Scientist: The target is large ribosomal subunit protein mL49 from Agaricomycetes: MRPRGLLKNARALTTSSVAASSSAPLQLAYDVPRNSNGSLPVYTDIRNGGTRHLTLIRNVEGNATRLADDIQQTLFPADSSEAARLKIRVHQNRHLILSGGRWKHSVVEWLSTKGF

The starting antibody Fv, numbered sequentially along each chain, is: VH: QVQLVQSGAEVKKPGSSVKVSCKASGGTASSYLVSWVRQAPGQGLEWMGWISRSDGKTNYAQKFQGRVIITADESSNTAYMELNSLKSEDTAVYYCAKMQPLKSSGSEVTYTTVLGIWGQGTMVTVSS VL: DIVLTQTPLSLPVSLGDQASISCRSSQSLLDSDGNTDLHWYLQKPGQSPKLLIYKVSNRFSGVPDRFSGSGSGTDFTLKISRVEAEDLGVYFCSQLDNDPRTTFGAGTKLELK

A model of the two together, with the target as the first chain:
Amino acid sequence: MRPRGLLKNARALTTSSVAASSSAPLQLAYDVPRNSNGSLPVYTDIRNGGTRHLTLIRNVEGNATRLADDIQQTLFPADSSEAARLKIRVHQNRHLILSGGRWKHSVVEWLSTKGF
Amino acid sequence: QVQLVQSGAEVKKPGSSVKVSCKASGGTASSYLVSWVRQAPGQGLEWMGWISRSDGKTNYAQKFQGRVIITADESSNTAYMELNSLKSEDTAVYYCAKMQPLKSSGSEVTYTTVLGIWGQGTMVTVSS
Amino acid sequence: DIVLTQTPLSLPVSLGDQASISCRSSQSLLDSDGNTDLHWYLQKPGQSPKLLIYKVSNRFSGVPDRFSGSGSGTDFTLKISRVEAEDLGVYFCSQLDNDPRTTFGAGTKLELK
Repeated sequence: MRPRGLLKNARALTTSSVAASSSAPLQLAYDVPRNSNGSLPVYTDIRNGGTRHLTLIRNVEGNATRLADDIQQTLFPADSSEAARLKIRVHQNRHLILSGGRWKHSVVEWLSTKGF
Repeated sequence: QVQLVQSGAEVKKPGSSVKVSCKASGGTASSYLVSWVRQAPGQGLEWMGWISRSDGKTNYAQKFQGRVIITADESSNTAYMELNSLKSEDTAVYYCAKMQPLKSSGSEVTYTTVLGIWGQGTMVTVSS
Repeated sequence: DIVLTQTPLSLPVSLGDQASISCRSSQSLLDSDGNTDLHWYLQKPGQSPKLLIYKVSNRFSGVPDRFSGSGSGTDFTLKISRVEAEDLGVYFCSQLDNDPRTTFGAGTKLELK
């Protein structure tokens, strides 16, 4: 089983306009819907008086663990220090909590590259 | 499935250098960093440093700073550890290990990095 | 630098005994994100170390359930509920910091009386 859990990406199924772009997107087992402001749901959460920085991906639909797996494997080069510092926790199969660095910009860019 | 195969045992004189190789073979397991760890006879494990293959960045334990050089050759999937100005106390088995991501299966899924794949070790004996 | 202190350094046992090994850190291993990267390795005679427990209490694949890990902050424990011959060897605790750098404890040798 895969893709937005459904093998159906609503944007990929509606017409050829987007789904027929120059690079064929992978069928994904998850979706990351934009928030009510039209932005990707990626937030910075700062705790412990500014010493704990978290990057949150909220309201993931479908298989949030597969999203975490893909990020763990491809956000940074596998043998980089960034990849070694990256820590991901999947909360309630709906939210990803990333730590070990300040990852918001990288995550937003990565999601945009995937077509979100 | 990934295996780390190290170069053979070496006998060295004090004041010389040794360069141990660690070749990754099999599989396609990703690695964040390659670490080197040594173990003197009858002693514990001592972390020496790591190399990031993507940018060549290294980090050395303070004890070895200035004597250790860790390098990598991406074309051959081989990492190297060179230790200079050898002394008798450098007699040890030298291991390479891949830093490997692991997914935990608790109440929430998490990811961490461990030394999950170790080479067979290379005995380096320093004696006059 | 973080120092990991293991006790005891040698633990003589009979087969079937329960064994308990302590690892104490010079500073808290609880990261700002609520994670603790404290791991246990077993090195059997003549072999390379192998991962046993990761993130305090998670058994690595193939590790029997007689092994358990626990602890928080600075104090951690590895327990073996019924020691078998294959469990003999040296146990190392280890931590990975955010640089990332690795620290090992001095090891605890589990051996027959």

Colleague: All structures and outcomes here are computed, with each effect judged at a predicted interface rather than measured.

Scientist: What does heavy Lys103→Leu do in CDR-H3?

Colleague: Predicted binding is reduced. The replacement trades a positive charge for a hydrophobic side chain, but neither this mutant nor the starting design docks reliably, so contacts cannot explain the result.

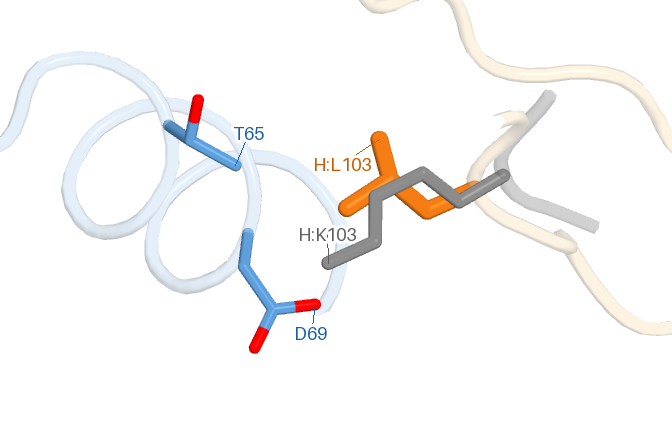
Heavy Lys103→Leu with target Thr65 and Asp69, showing the old side chain in gray, the new in orange and target residues in blue. Only one of the repeated predictions is pictured each time, with dashes for its possible hydrogen bonds; the discussion ignores those that don't recur across predictions.

Scientist: And heavy Thr110→Ser, in the same loop?

Colleague: It ranks better and becomes the parent sequence. A credible pose emerges, with Ser110 against Arg89 on a target strand. Shedding a methyl group may let the loop settle there, though the earlier pose is too uncertain for comparison.

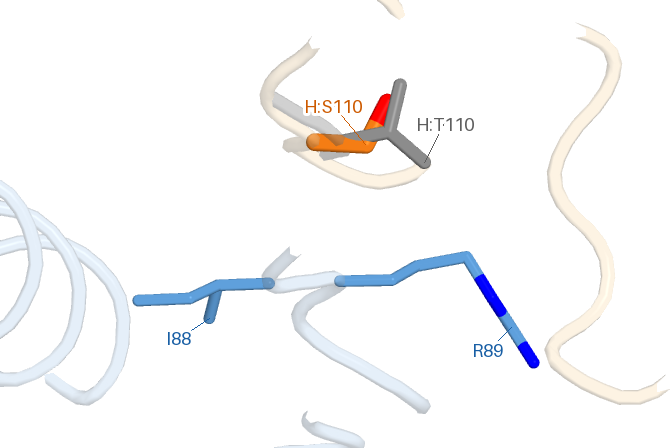
Heavy Thr110→Ser with target Ile88 and Arg89.

Scientist: How about light Asn98→His in CDR-L3?

Colleague: Predicted binding is essentially unchanged, so the parent sequence stays. Asn98 hydrogen-bonds to target Lys87 and rests against Gly100, whereas histidine only grazes target Arg52, Arg85 and Gly100. A new contact between heavy Leu33 and target Ser81 may offset that loss.

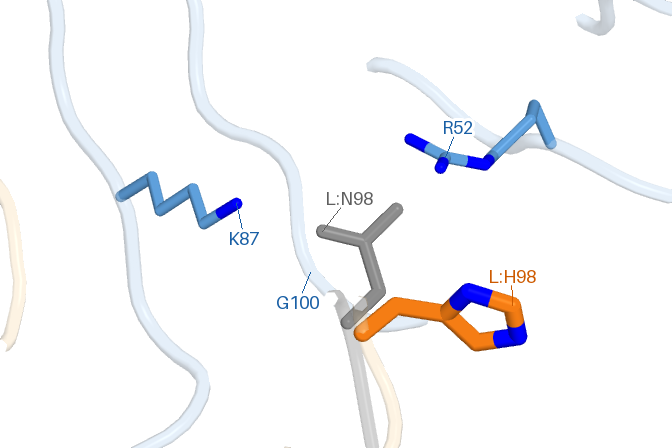
Light Asn98→His with target Arg52, Lys87 and Gly100.

Scientist: What happens with heavy Ser30→Arg + Tyr111→Val?

Colleague: That mutant ranks far worse and loses any dependable pose. Ser30, in CDR-H1, only brushes target Asp79. Tyr111, in CDR-H3, lies against target Ala68, Asp69, Gln72 and Ile88, hydrogen-bonding to Asp69 and to the Ile88 backbone. Valine lacks its reach and hydroxyl, making it the likelier cause, but the pair does not separate the effects.

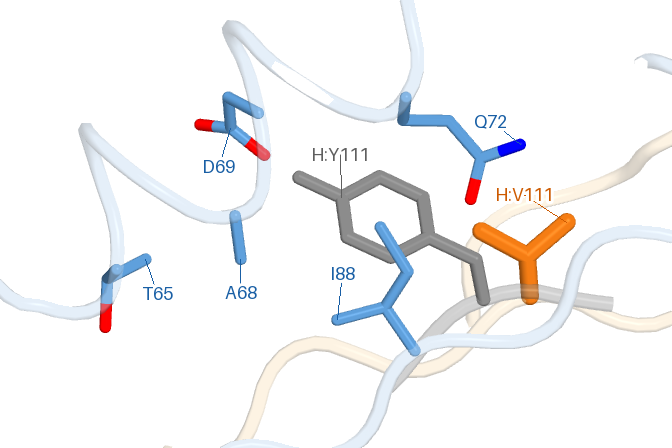
Heavy Tyr111→Val with target Thr65, Ala68, Asp69, Gln72 and Ile88.

Scientist: What about heavy Ser54→Lys + light Asn35→Glu?

Colleague: They rank about level with the parent sequence and are not kept. Both original residues make only glancing contact. Lys54, in CDR-H2, reaches target Pro77 and Asp79, while Glu35, in CDR-L1, forms a salt bridge with target Arg89. However, heavy Glu74 now sits near target Asp79, and repulsion might cancel the gains.

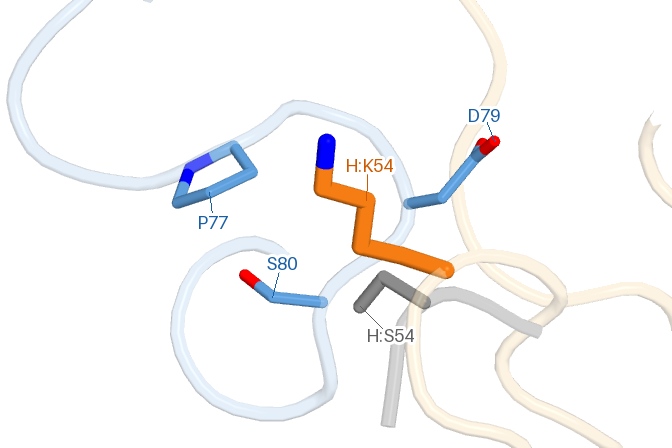
Heavy Ser54→Lys with target Pro77, Asp79 and Ser80.

Scientist: And light Asn35→Phe by itself?

Colleague: It is predicted to bind more tightly, and is carried forward. Where asparagine skims target Lys87 and Arg89, the ring covers both, plus Ile88, Ile97 and Ser99. These strands offer nonpolar surface, including the long stems of the basic side chains. Covering it apparently outweighs losing the salt bridge from light Asp31 to target Lys87.

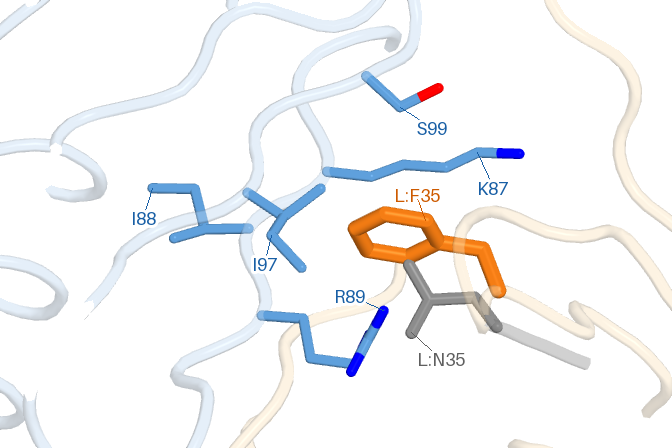
Light Asn35→Phe with target Lys87, Ile88, Arg89, Ile97 and Ser99.

Scientist: How does heavy Ser52→Arg fare in CDR-H2?

Colleague: It is far less likely to bind, by the model. Ser52 hydrogen-bonds to the backbone of target Asp79, and with arginine the complex has no reliable pose. Despite the acidic residues nearby, there is probably too little room for such a long side chain.

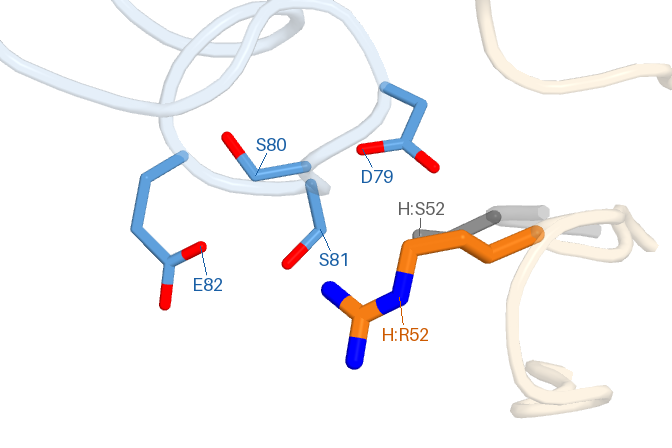
Heavy Ser52→Arg with target Asp79, Ser80, Ser81 and Glu82.

Scientist: And heavy Ser52→Val?

Colleague: It underperforms in silico, though less severely. Valine touches target Ser81 but cannot make serine's hydrogen bond. Heavy Ser54 also loses a hydrogen bond to target Asp79, and heavy Trp50 its contact with Ser81, suggesting that the branched side chain disturbs its neighbors' fit.

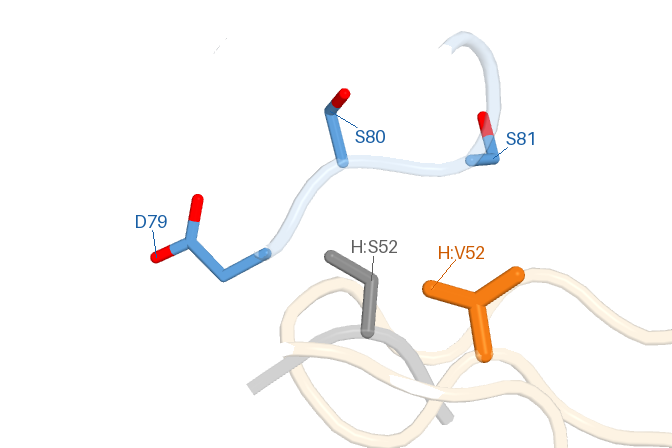
Heavy Ser52→Val with target Asp79, Ser80 and Ser81.

Scientist: What does heavy Leu33→Gln do in CDR-H1?

Colleague: Predicted binding stays about the same, and leucine remains. Leu33 lies along target Asp79, Ser80, Ser81 and Ala84. Glutamine keeps the Asp79 and Ala84 contacts and hydrogen-bonds to the backbone of target Ala78 and Ser80. Exchanging nonpolar contact for polar bonds seems an even trade.

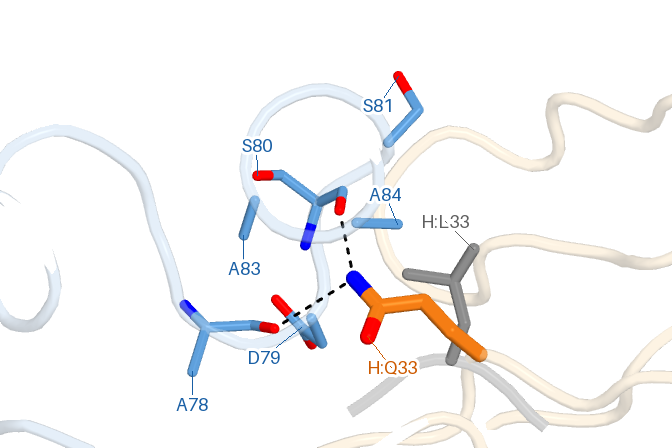
Heavy Leu33→Gln with target Ala78, Asp79, Ser80, Ser81, Ala83 and Ala84.

Scientist: What about heavy Thr113→Pro in CDR-H3?

Colleague: This mutant outperforms in silico and is the new parent sequence. Threonine hydrogen-bonds to the backbone of target Ala84, while proline rests against that residue instead. Its ring may stiffen the long loop in a useful shape. Nearby, heavy Ala-facing residue Leu33 loses contact with target Asp79 and Ser80, and heavy Ser52 gains contact with Ser81.

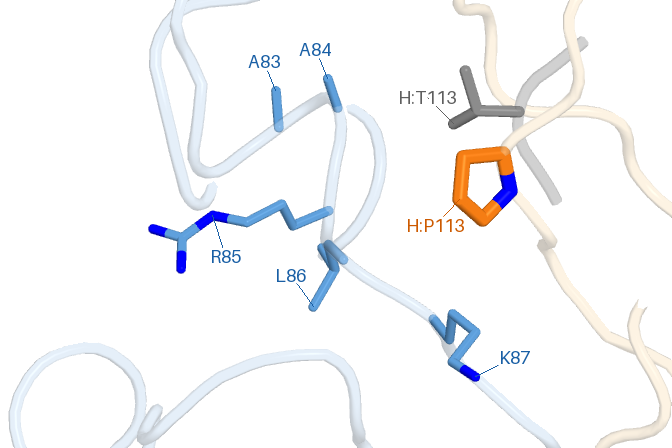
Heavy Thr113→Pro with target Ala83, Ala84, Arg85, Leu86 and Lys87.

Scientist: And heavy Glu108→Ser, in that loop too?

Colleague: It is predicted to bind more weakly. Glu108 forms a salt bridge with target Arg89, touches Val90 and His91, and hydrogen-bonds to His91 and the Gln92 backbone. Serine manages just one hydrogen bond, to the Val90 backbone. Both charge and reach appear to matter beside this strand.

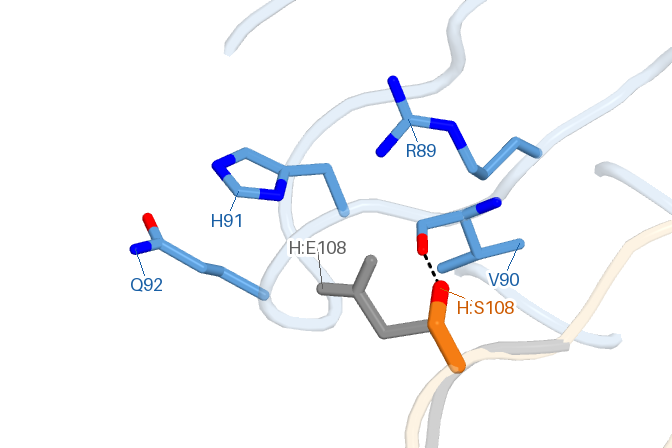
Heavy Glu108→Ser with target Arg89, Val90, His91 and Gln92.

Scientist: How does heavy Ser52→Ala + Thr112→Ser turn out?

Colleague: Predicted binding is improved, and both replacements join the parent sequence. Ala52 gives up serine's hydrogen bond, by now to the backbone of target Ser81, but nestles against Ser80 and Ser81. Ser112 grazes target Lys87, where threonine has no steady contact. Heavy Arg53 also gains a backbone hydrogen bond with target Asp79. Neither replacement can take sole credit, though alanine fits the idea that position 52 needs to be small.

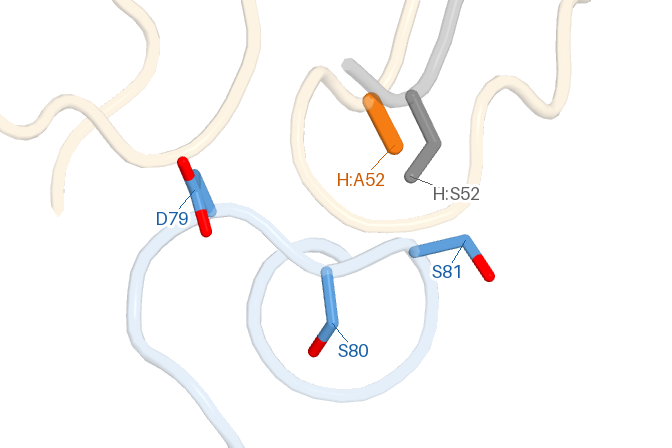
Heavy Ser52→Ala with target Asp79, Ser80 and Ser81.

Scientist: What happens with heavy Tyr111→Pro?

Colleague: It ranks far worse. Tyrosine hydrogen-bonds to target Asp69 and pairs with the Ile88 backbone, while proline keeps only the contact with Gln72. Proline has neither the hydroxyl nor a backbone NH to donate. Heavy Ser110 takes over the pairing with target Ile88, which suggests the loop shifts along the strand without making up the loss.

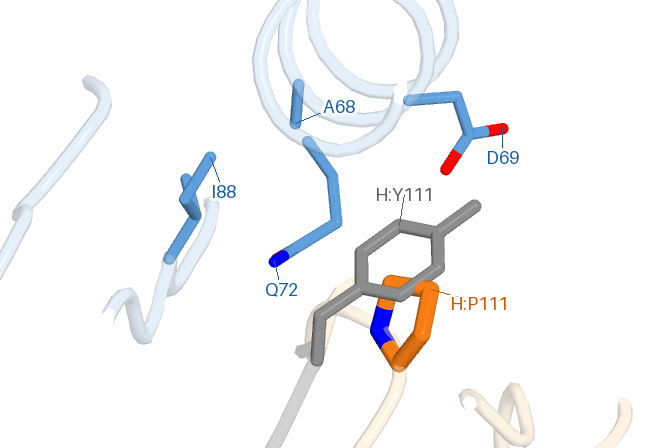
Heavy Tyr111→Pro with target Ala68, Asp69, Gln72 and Ile88.

Scientist: And light Asn98→Asp?

Colleague: The ranking hardly moves, so asparagine stays. Its hydrogen bond to target Lys87 gives way to salt bridges with Arg52 and Lys87. The charges match, but the cost of stripping water from them may absorb the benefit.

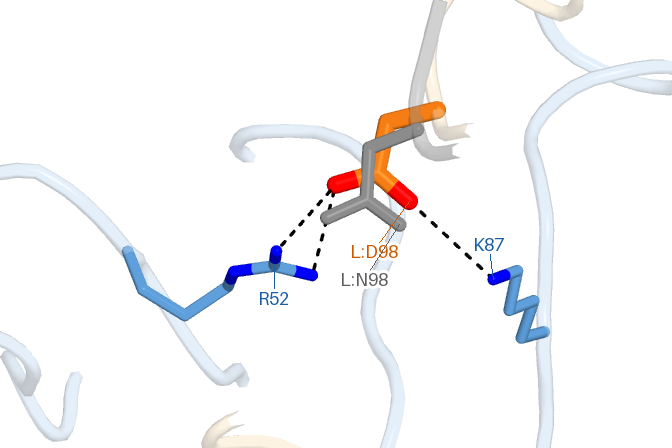
Light Asn98→Asp with target Arg52 and Lys87.

Scientist: What about heavy Tyr32→Lys in CDR-H1?

Colleague: Predicted binding is much the same, and it is not adopted. Tyrosine hydrogen-bonds to target Gln72 and touches Ala78, Ala83 and Ala84, whereas lysine merely brushes Asp79. Heavy Trp50 gains contact with target Ala84, and heavy Glu74 no longer sits close to Asp79. Those changes may compensate, but the contacts do not fully explain the tie.

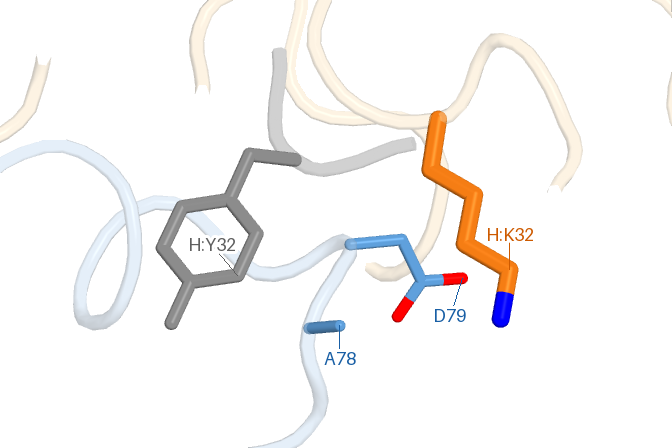
Heavy Tyr32→Lys with target Ala78 and Asp79, the old binder laid onto the new pose.

Scientist: And heavy Leu33→Ile?

Colleague: It is more likely to bind, by the model, and becomes the parent sequence. Leucine at this stage touches only target Ala84, while isoleucine reaches Asp79 too, and heavy Trp50 also meets Ala84. Branching closer to the backbone may fit this spot better, even though heavy Tyr32 loses its hydrogen bond to target Gln72 and heavy Pro113 its contact with Ala84.

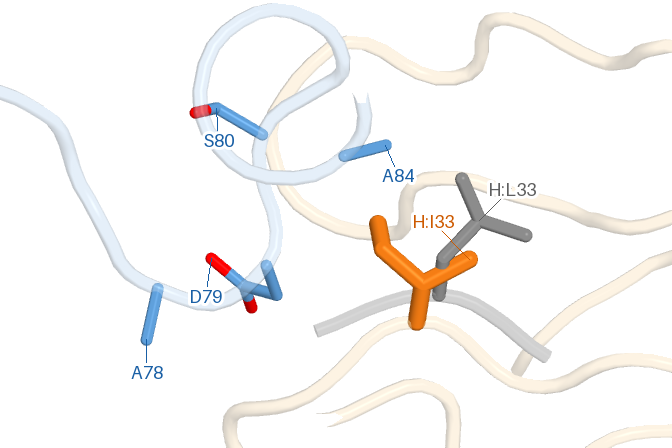
Heavy Leu33→Ile with target Ala78, Asp79, Ser80 and Ala84.

Scientist: How does heavy Ser54→Asn compare?

Colleague: It ranks about the same, and serine is retained. Ser54 makes several hydrogen bonds to target Asp79 and Ser80. Asparagine keeps the backbone pairing with Asp79 and touches Pro77, Asp79 and Ser80, so broader contact seems to balance the lost bonds.

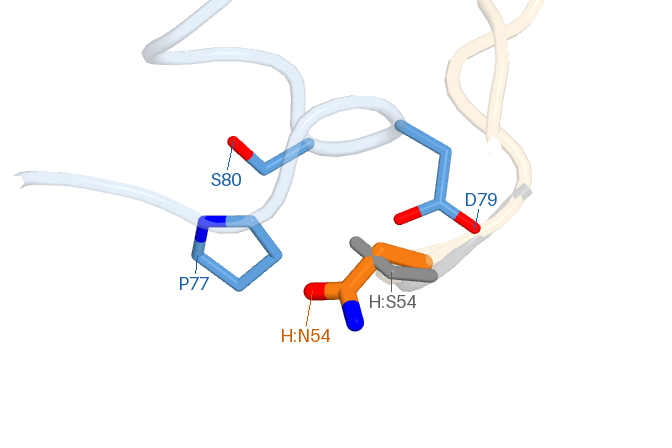
Heavy Ser54→Asn with target Pro77, Asp79 and Ser80.

Scientist: Which design comes out best overall?

Colleague: The one with heavy Leu33→Ile + Ser52→Ala + Thr110→Ser + Thr112→Ser + Thr113→Pro and light Asn35→Phe. It ranks far better than the start and has a confidently predicted interface. Its sequence is: VH: QVQLVQSGAEVKKPGSSVKVSCKASGGTASSYIVSWVRQAPGQGLEWMGWIARSDGKTNYAQKFQGRVIITADESSNTAYMELNSLKSEDTAVYYCAKMQPLKSSGSEVSYSPVLGIWGQGTMVTVSS VL: DIVLTQTPLSLPVSLGDQASISCRSSQSLLDSDGFTDLHWYLQKPGQSPKLLIYKVSNRFSGVPDRFSGSGSGTDFTLKISRVEAEDLGVYFCSQLDNDPRTTFGAGTKLELK

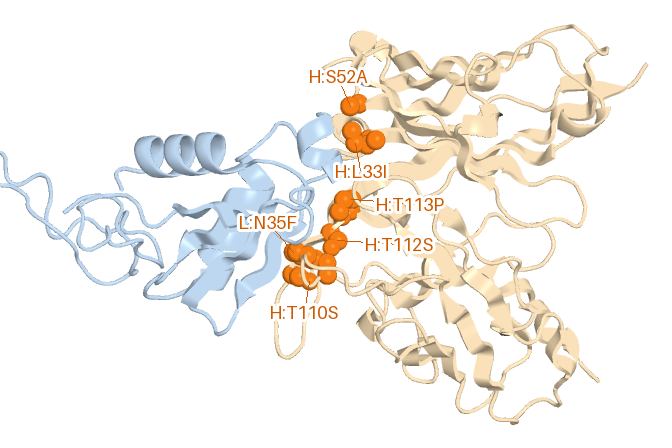
The whole final complex, with the target in pale blue, the binder in pale orange and side chains that differ from the start as orange spheres.

Scientist: So what does this target want from a binder?

Colleague: The predictions favor a CDR-H3 that runs along the target's Ile88 to His91 strand, with heavy Val109 and Tyr111 pairing with its backbone. Tyr111 also reaches the helix at target Asp69 and Gln72, and heavy Lys103 forms a salt bridge with Asp69. They favor a long acidic side chain at heavy 108 for target Arg89 and His91, serine at heavy 110, proline at heavy 113, and an aromatic ring at light 35 across the target strands.

Around target Asp79 to Ala84, they favor a small residue at heavy 52 and isoleucine at heavy 33, with heavy Arg53 and Ser54 holding Asp79. Heavy 32, heavy 54 and light 98 tolerate the replacements tried, and extra salt bridges bring no clear predicted gain. They disfavor bulk at heavy 52, leucine at heavy 103, serine at heavy 108, and giving up heavy Tyr111.